Mutating a minibinder against a class I SAM-dependent methyltransferase

The target was a class I SAM-dependent methyltransferase from Hyphomicrobiales, possibly a single domain of it.

Target sequence: MLAREALRRVGQEGQVVGLDLNEGMLAVAARAEPKIEWRQGDAASLPFKDASFDVVISQFALMYFPDRVASLSQMWRTLAPAGRLAVAVWAPINRARGYQILVDIAARQCGGEAAAVLSAPFVLGDQAELAKLFIDSGISGASVILHEGSIRFPSIKEFIRIEVKGSPLADMLSDELMETLATESERSLAEFVVPSGEIIMPMDAHVVTANKR

Starting minibinder sequence: GRRRRSADEAEELADKLLQLPGLILVRARGKKPLDVGDFSLFDFNKQGMSAEDFDELMEIVRMFSEVAAMDPDDPDAAERRRRAEERLDRFLER

Here is the predicted structure of the unmutated complex.
Amino acid sequence: MLAREALRRVGQEGQVVGLDLNEGMLAVAARAEPKIEWRQGDAASLPFKDASFDVVISQFALMYFPDRVASLSQMWRTLAPAGRLAVAVWAPINRARGYQILVDIAARQCGGEAAAVLSAPFVLGDQAELAKLFIDSGISGASVILHEGSIRFPSIKEFIRIEVKGSPLADMLSDELMETLATESERSLAEFVVPSGEIIMPMDAHVVTANKR
Amino acid sequence: GRRRRSADEAEELADKLLQLPGLILVRARGKKPLDVGDFSLFDFNKQGMSAEDFDELMEIVRMFSEVAAMDPDDPDAAERRRRAEERLDRFLER
């Protein structure tokens, strides 16, 4: 796991800091790994001095930041000379075909707002726009590399329940629409079900890296 | 929950929890190279949580959020934190 691996690599004299807005999430993280310093904070206004970290890493979070330019600028600001930035975001939804199918079902059965919620994780998928975002944030020489990947759930039903419960859809969908979404998904996502009954779907990512001079 | 977790399953769940914070910042102090260009640091083969585990995790997060919102001098804050911690420990070990 990324945070624990960073902790192992820096040893006793190094330091790993984890930052998030959600204090409940941080409390959970602090119980799981007390050796990491967990700080509540806004990525757009980081409570750290200039050039005070050697590595800054963000994984699958930038899509949800309200001010991405400010957040990336803050990450870059806190990075020391010769420091390294690495940011992972989801690639375009057409490289996550199972999610594309789910969005299409939601558009037909639940409406455009539901489809928009389910597609939101993929908003930074365009490589050229992603590269421009880093340039606009004052980060030169960033490299964007596509990485093939997958995501798995115990069943299609579990996948649908998680995608609804983990998103604004939990407040938007009636039980009847939830059941309709699940029923249509059982048919349309069947191709991704493996013999164990699990669903395994492609889910590619962009990794953006940059070294600070 | 109805099933006990193996040691491997419990460790994998803890690893998922540690992916929840959006930003990780590292002071390396020069002791070991940390190569962020090495994609082995990112997990591109994600395993989703069951809906049952998700529900329990979200309740635990809510309990901690409530404690965080309390006056630090509130005499009940320590006890509520302890209850949330006990529930989290059971969740990680079950």

All structures and binding effects described here were computed, and none was measured.

The first variant, I24L/F39E/K46Y, ranked better than the starting design. In the binder's first strand, Leu24 kept its backbone hydrogen bond to target Ile57 and touched Leu2 as well as Ala3. Glu39 gave up target Ile145 and His147, while Tyr46 gave up Phe60 and Trp90 but stayed paired with the target's backbone. A snugger fit at position 24 may have helped, although no mutation was tested alone. All three were carried forward as the baseline.

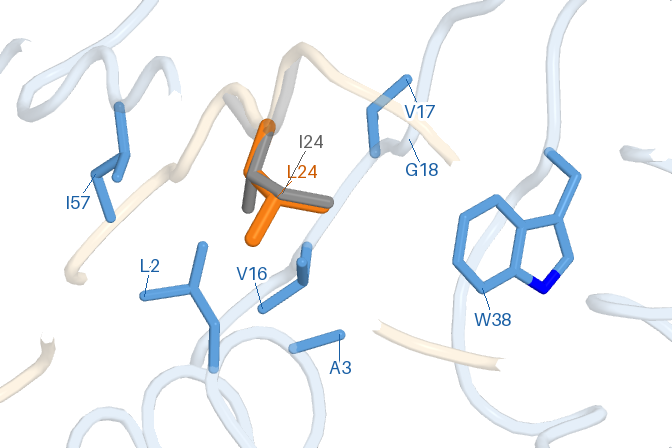
I24L is shown with the old side chain in gray, the new one in orange, and target residues including Leu2, Ala3 and Ile57 in blue. Each close-up shows one of several predicted models, with close polar atoms joined by dashes; the text goes by what most predictions agree on, which may be fewer bonds.

E11D/L18M ranked about the same as the baseline and was not kept. In the binder's first helix, the shorter Asp11 preserved the salt bridge to target Arg4. Met18 still met target Ala29, Glu33 and Trp38, trading Arg4 and Ala32 for Ala3. That site apparently accepted either greasy side chain.

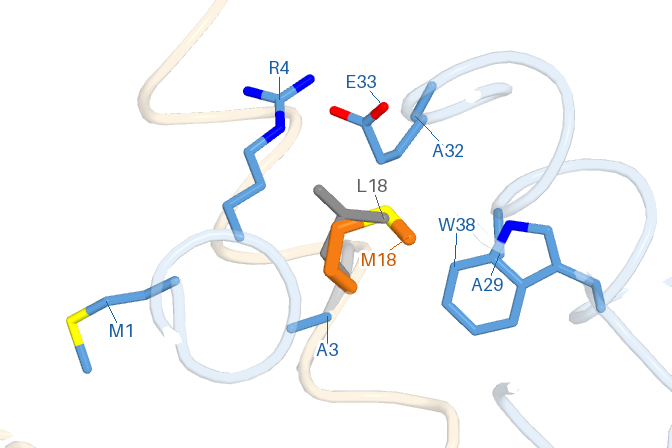
L18M is shown among target Ala3, Arg4, Ala29, Ala32, Glu33 and Trp38.

With D15E/L17W/L25F, predicted binding was again essentially unchanged. In the first helix, Glu15 lost target Met1 and Arg4, and Trp17 lost Val28. In the strand, Phe25 retained target Phe48, Phe53 and Val56 and added Leu19 and Leu46. Fuller packing there may have offset the helix's losses.

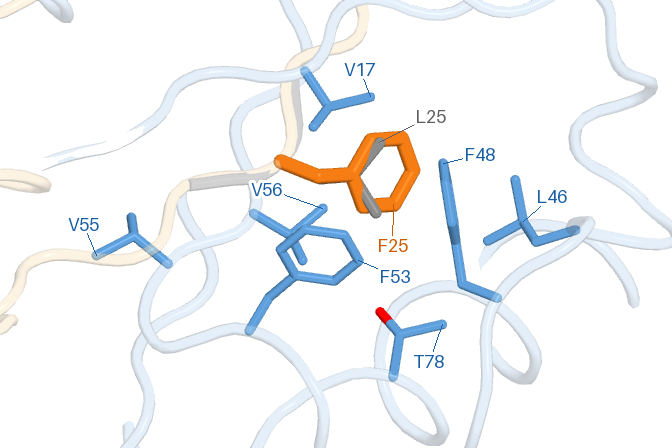
L25F is shown with target Leu46, Phe48, Phe53 and Val56.

V26K/Y46M/D55R ranked far worse. Lys26 kept the strand's backbone bonds but brought a charge against hydrophobic target Val10 and Val55. Met46 held its pairing and reached target Trp90. In the third helix, Arg55 replaced an aspartate that had formed a salt bridge with target Lys165, and found no lasting partner. Either new positive charge could have been costly.

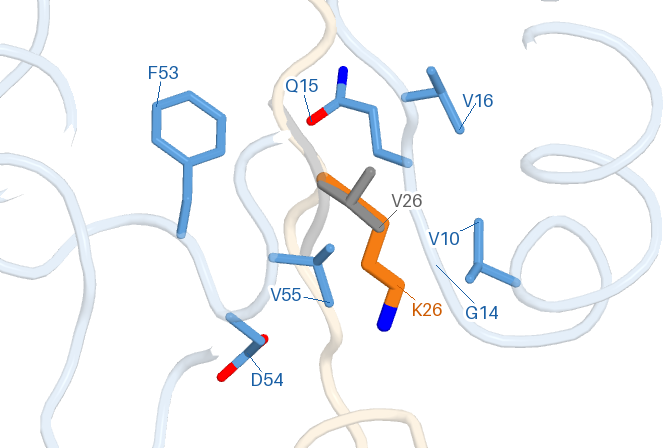
V26K is shown near target Val10, Asp54 and Val55.

L17R/L34P/F44L was predicted to bind worse. Arg17 let go of target Val28, and Pro34, a poor helix former placed in the second helix, let go of Arg84. In the following loop, Leu44 kept target His147 and gained Phe60 but lost Ala205 and Val207, which the larger ring had covered. The blame could not be divided.

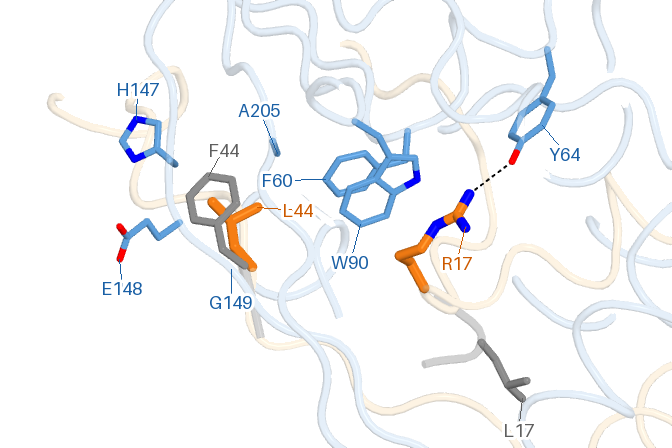
The close-up for F44L and L17R includes target Phe60, His147 and Ala205.

D15V/L23A/D89L also fell below the baseline in rank. Ala23 kept the strand's backbone bond but was too short to fill the space among target Leu19, Leu46 and Met75. Val15 and Leu89, the latter in the fourth helix, removed salt bridges to target Arg4 and Arg31 respectively. Since the Arg4 bridge had been lost before without a net penalty, the other two mutations were likelier causes.

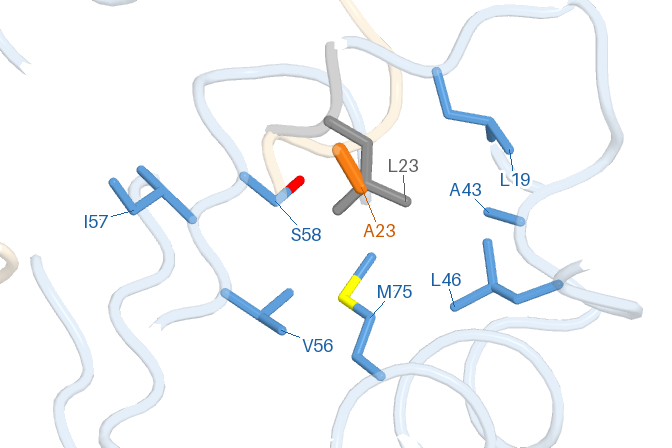
L23A is shown with target Leu19, Leu46 and Met75.

For V36D/F64Y, the prediction was worse binding. Val36 in the second helix had rested against target Val10 and Val55 and made a backbone bond to Arg9. Asp36, a poor match for those valines, held none of this. In the third helix, Tyr64 kept target Ala27 but lost Gly24 and Val28.

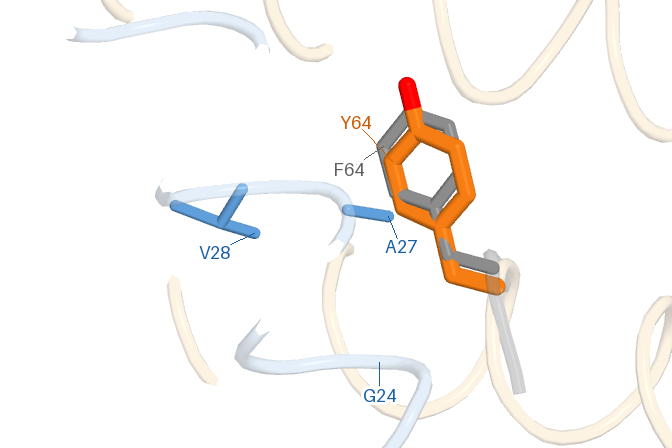
F64Y is shown beside target Gly24, Ala27 and Val28.

E39Y/D55W ranked worse. Tyr39 restored a ring to that loop position and regained target His147, while Trp55 exchanged the salt bridge to Lys165 for contact with Gly166. The added aromatic contacts did not pay off, perhaps because an acid better suited the basic surface facing position 55.

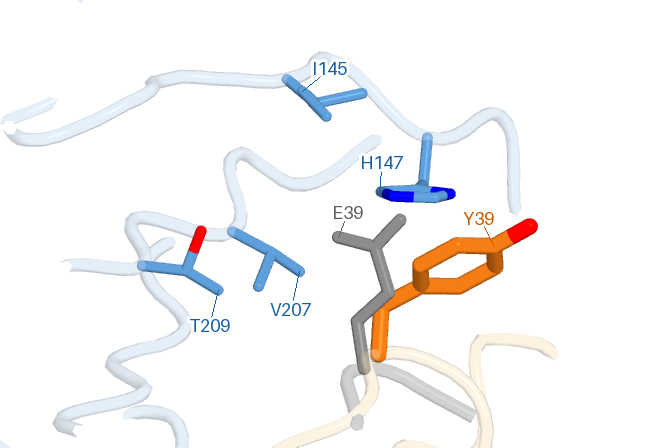
E39Y is shown with target Ile145, His147, Val207 and Thr209.

Q19G/G37V/S40L was predicted to bind far worse. Gly19 removed a side chain that had only grazed the target, and may have loosened the first helix. Val37 met target Ile57 and Ala86 but lost glycine's backbone bond to Arg84. Leu40 met target Leu2 and Glu5 but lost serine's hydrogen bond to Arg9. Bulk may have disturbed a stretch that relied on small residues and polar bonds.

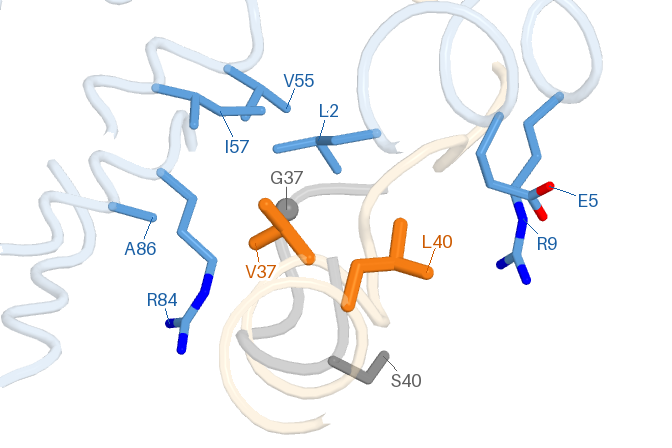
G37V and S40L are shown with target Leu2, Glu5, Arg9, Ile57, Arg84 and Ala86.

A14L/F54L/D89I ranked worse. Leu14 made firmer contact with target Ala32, but in the third helix Leu54 reached only Ile162, where phenylalanine had also covered Lys165 and Gly166. Ile89 gave up the salt bridge to target Arg31. Both variants lacking Asp89 had now dropped, though each carried other plausible liabilities.

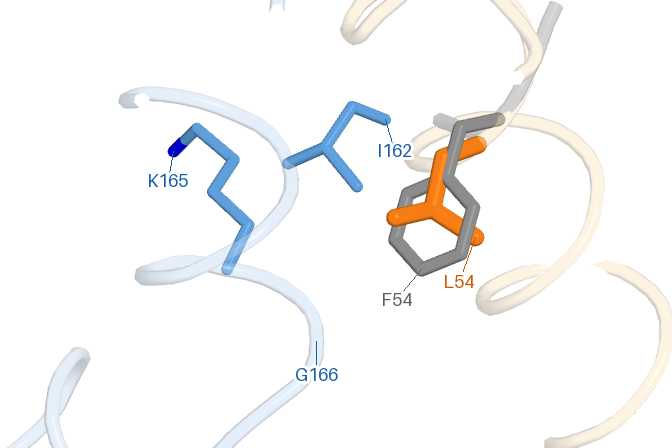
F54L is shown against target Ile162, Lys165 and Gly166.

Predicted binding was also worse for L23I/L24R/K31N. Ile23 kept target Leu19 and Met75, swapping Leu46 for Ala43 and Phe65. Arg24 lost target Leu2 and put a charge in a largely nonpolar site by Ala3 and Trp38. The shorter Asn31, in a loop, missed the hydrogen bond that lysine had made to the backbone of target Val10. The arginine seemed the poorest chemical fit.

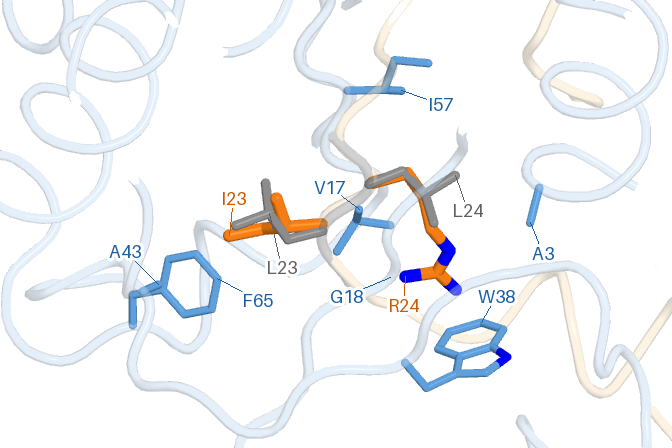
L23I and L24R are shown with target Ala3, Trp38, Ala43, Ile57 and Phe65.

L24I/F42R ranked far worse. Ile24 restored the starting residue, touching target Trp38 in place of Leu2. Phe42 had reached from a loop into a mostly hydrophobic pocket of target Leu2, Ile57, Gln59, Ala86, Ala88 and Val207. Arg42 abandoned it, making only a backbone bond to target His147. The empty pocket was the likeliest explanation, though the reversion may have contributed.

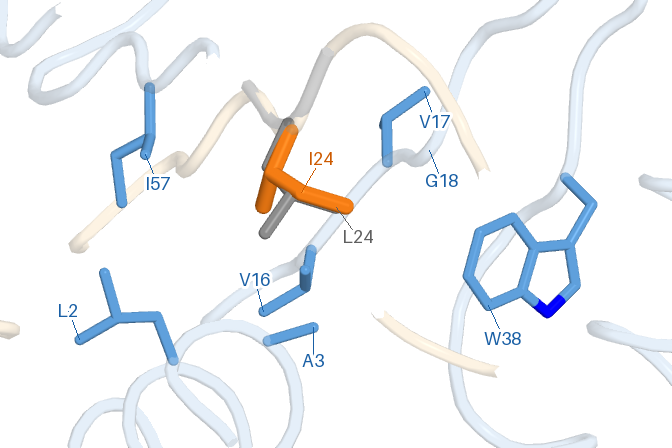
L24I is shown with target Leu2, Ala3, Trp38 and Ile57.

E11D/Q47V/F64Y ranked level with the baseline. Asp11 kept the bridge to target Arg4, and Val47 in the second strand lay against Arg152 as glutamine had. Tyr64 retained target Gly24 and Ala27 while losing Val28. Its tolerance here suggested that V36D had driven the earlier drop.

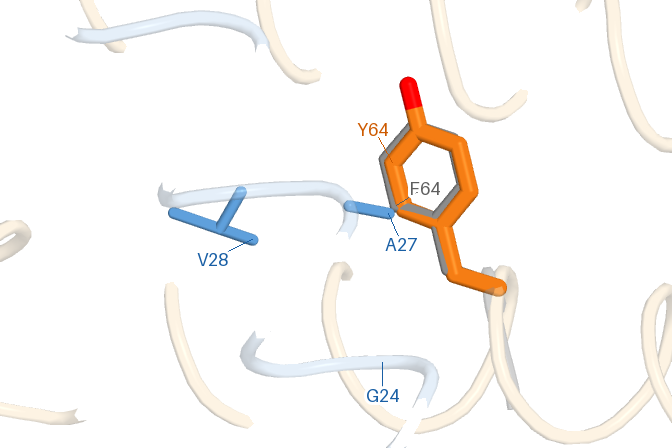
F64Y is shown next to target Gly24, Ala27 and Val28.

E11S/M49S made little difference to predicted binding. Ser11 lost the bridge to target Arg4, and Ser49, like the loop methionine before it, merely brushed the region around Ile162. Binder Asp55 also lost its bridge to target Lys165, so neither ion pair appeared essential.

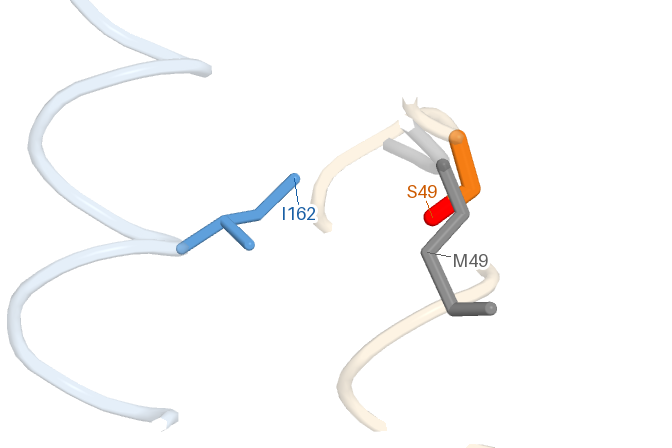
M49S is shown near target Ile162.

E11D/L17I was predicted to bind better and became the new baseline. Asp11 still paired with target Arg4, and Ile17 met Val28 as leucine had, so their own contacts did not explain the gain. Elsewhere, new hydrogen bonds joined binder Asp15, Gln19 and Ser65 to target Met1, Gln59 and Asn22 respectively. E11D had appeared in two neutral variants, which hinted at a role for Ile17 without isolating it.

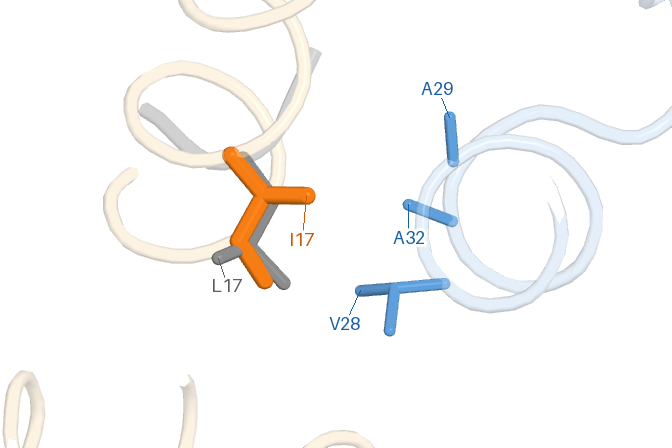
L17I is shown with target Val28, Ala29 and Ala32.

That variant was the best overall. Carrying E11D/L17I/I24L/F39E/K46Y, it ranked far better than the start, and its interface was predicted with confidence.

Final minibinder sequence: GRRRRSADEADELADKILQLPGLLLVRARGKKPLDVGDESLFDFNYQGMSAEDFDELMEIVRMFSEVAAMDPDDPDAAERRRRAEERLDRFLER

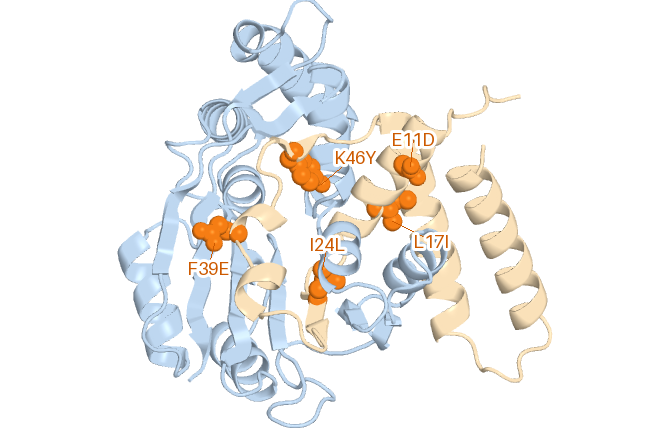
The final complex is shown with the target in pale blue, the binder in pale orange, and side chains that differ from the start as orange spheres.

The predictions favored a binder that paired its backbone with the target in two places: binder residues 23 to 27 along target 15 to 19 and 54 to 57, and binder residues 44 to 48 along target Ser150 to Arg152. The first stretch suited hydrophobic side chains, with leucine at 23 and 24, leucine or phenylalanine at 25, and valine at 26. Binder Phe42 filled the pocket around target Ile57 and Ala88, Phe44 and Phe54 covered broad patches, and Ile17, Leu18 and Val36 added nonpolar contact.

Around this core, the favored design kept small residues at binder positions 37 and 40, and acids at 55 and 89 facing basic target residues. Positions 11, 47, 49 and 64 tolerated the substitutions tried. Because mutations came in groups, these preferences remained inferences. The predictions argued against placing charges in hydrophobic sites, especially at 24, 26, 36 and 42, against shrinking the side chains that filled them, and against trading hydrogen bonds for bulk.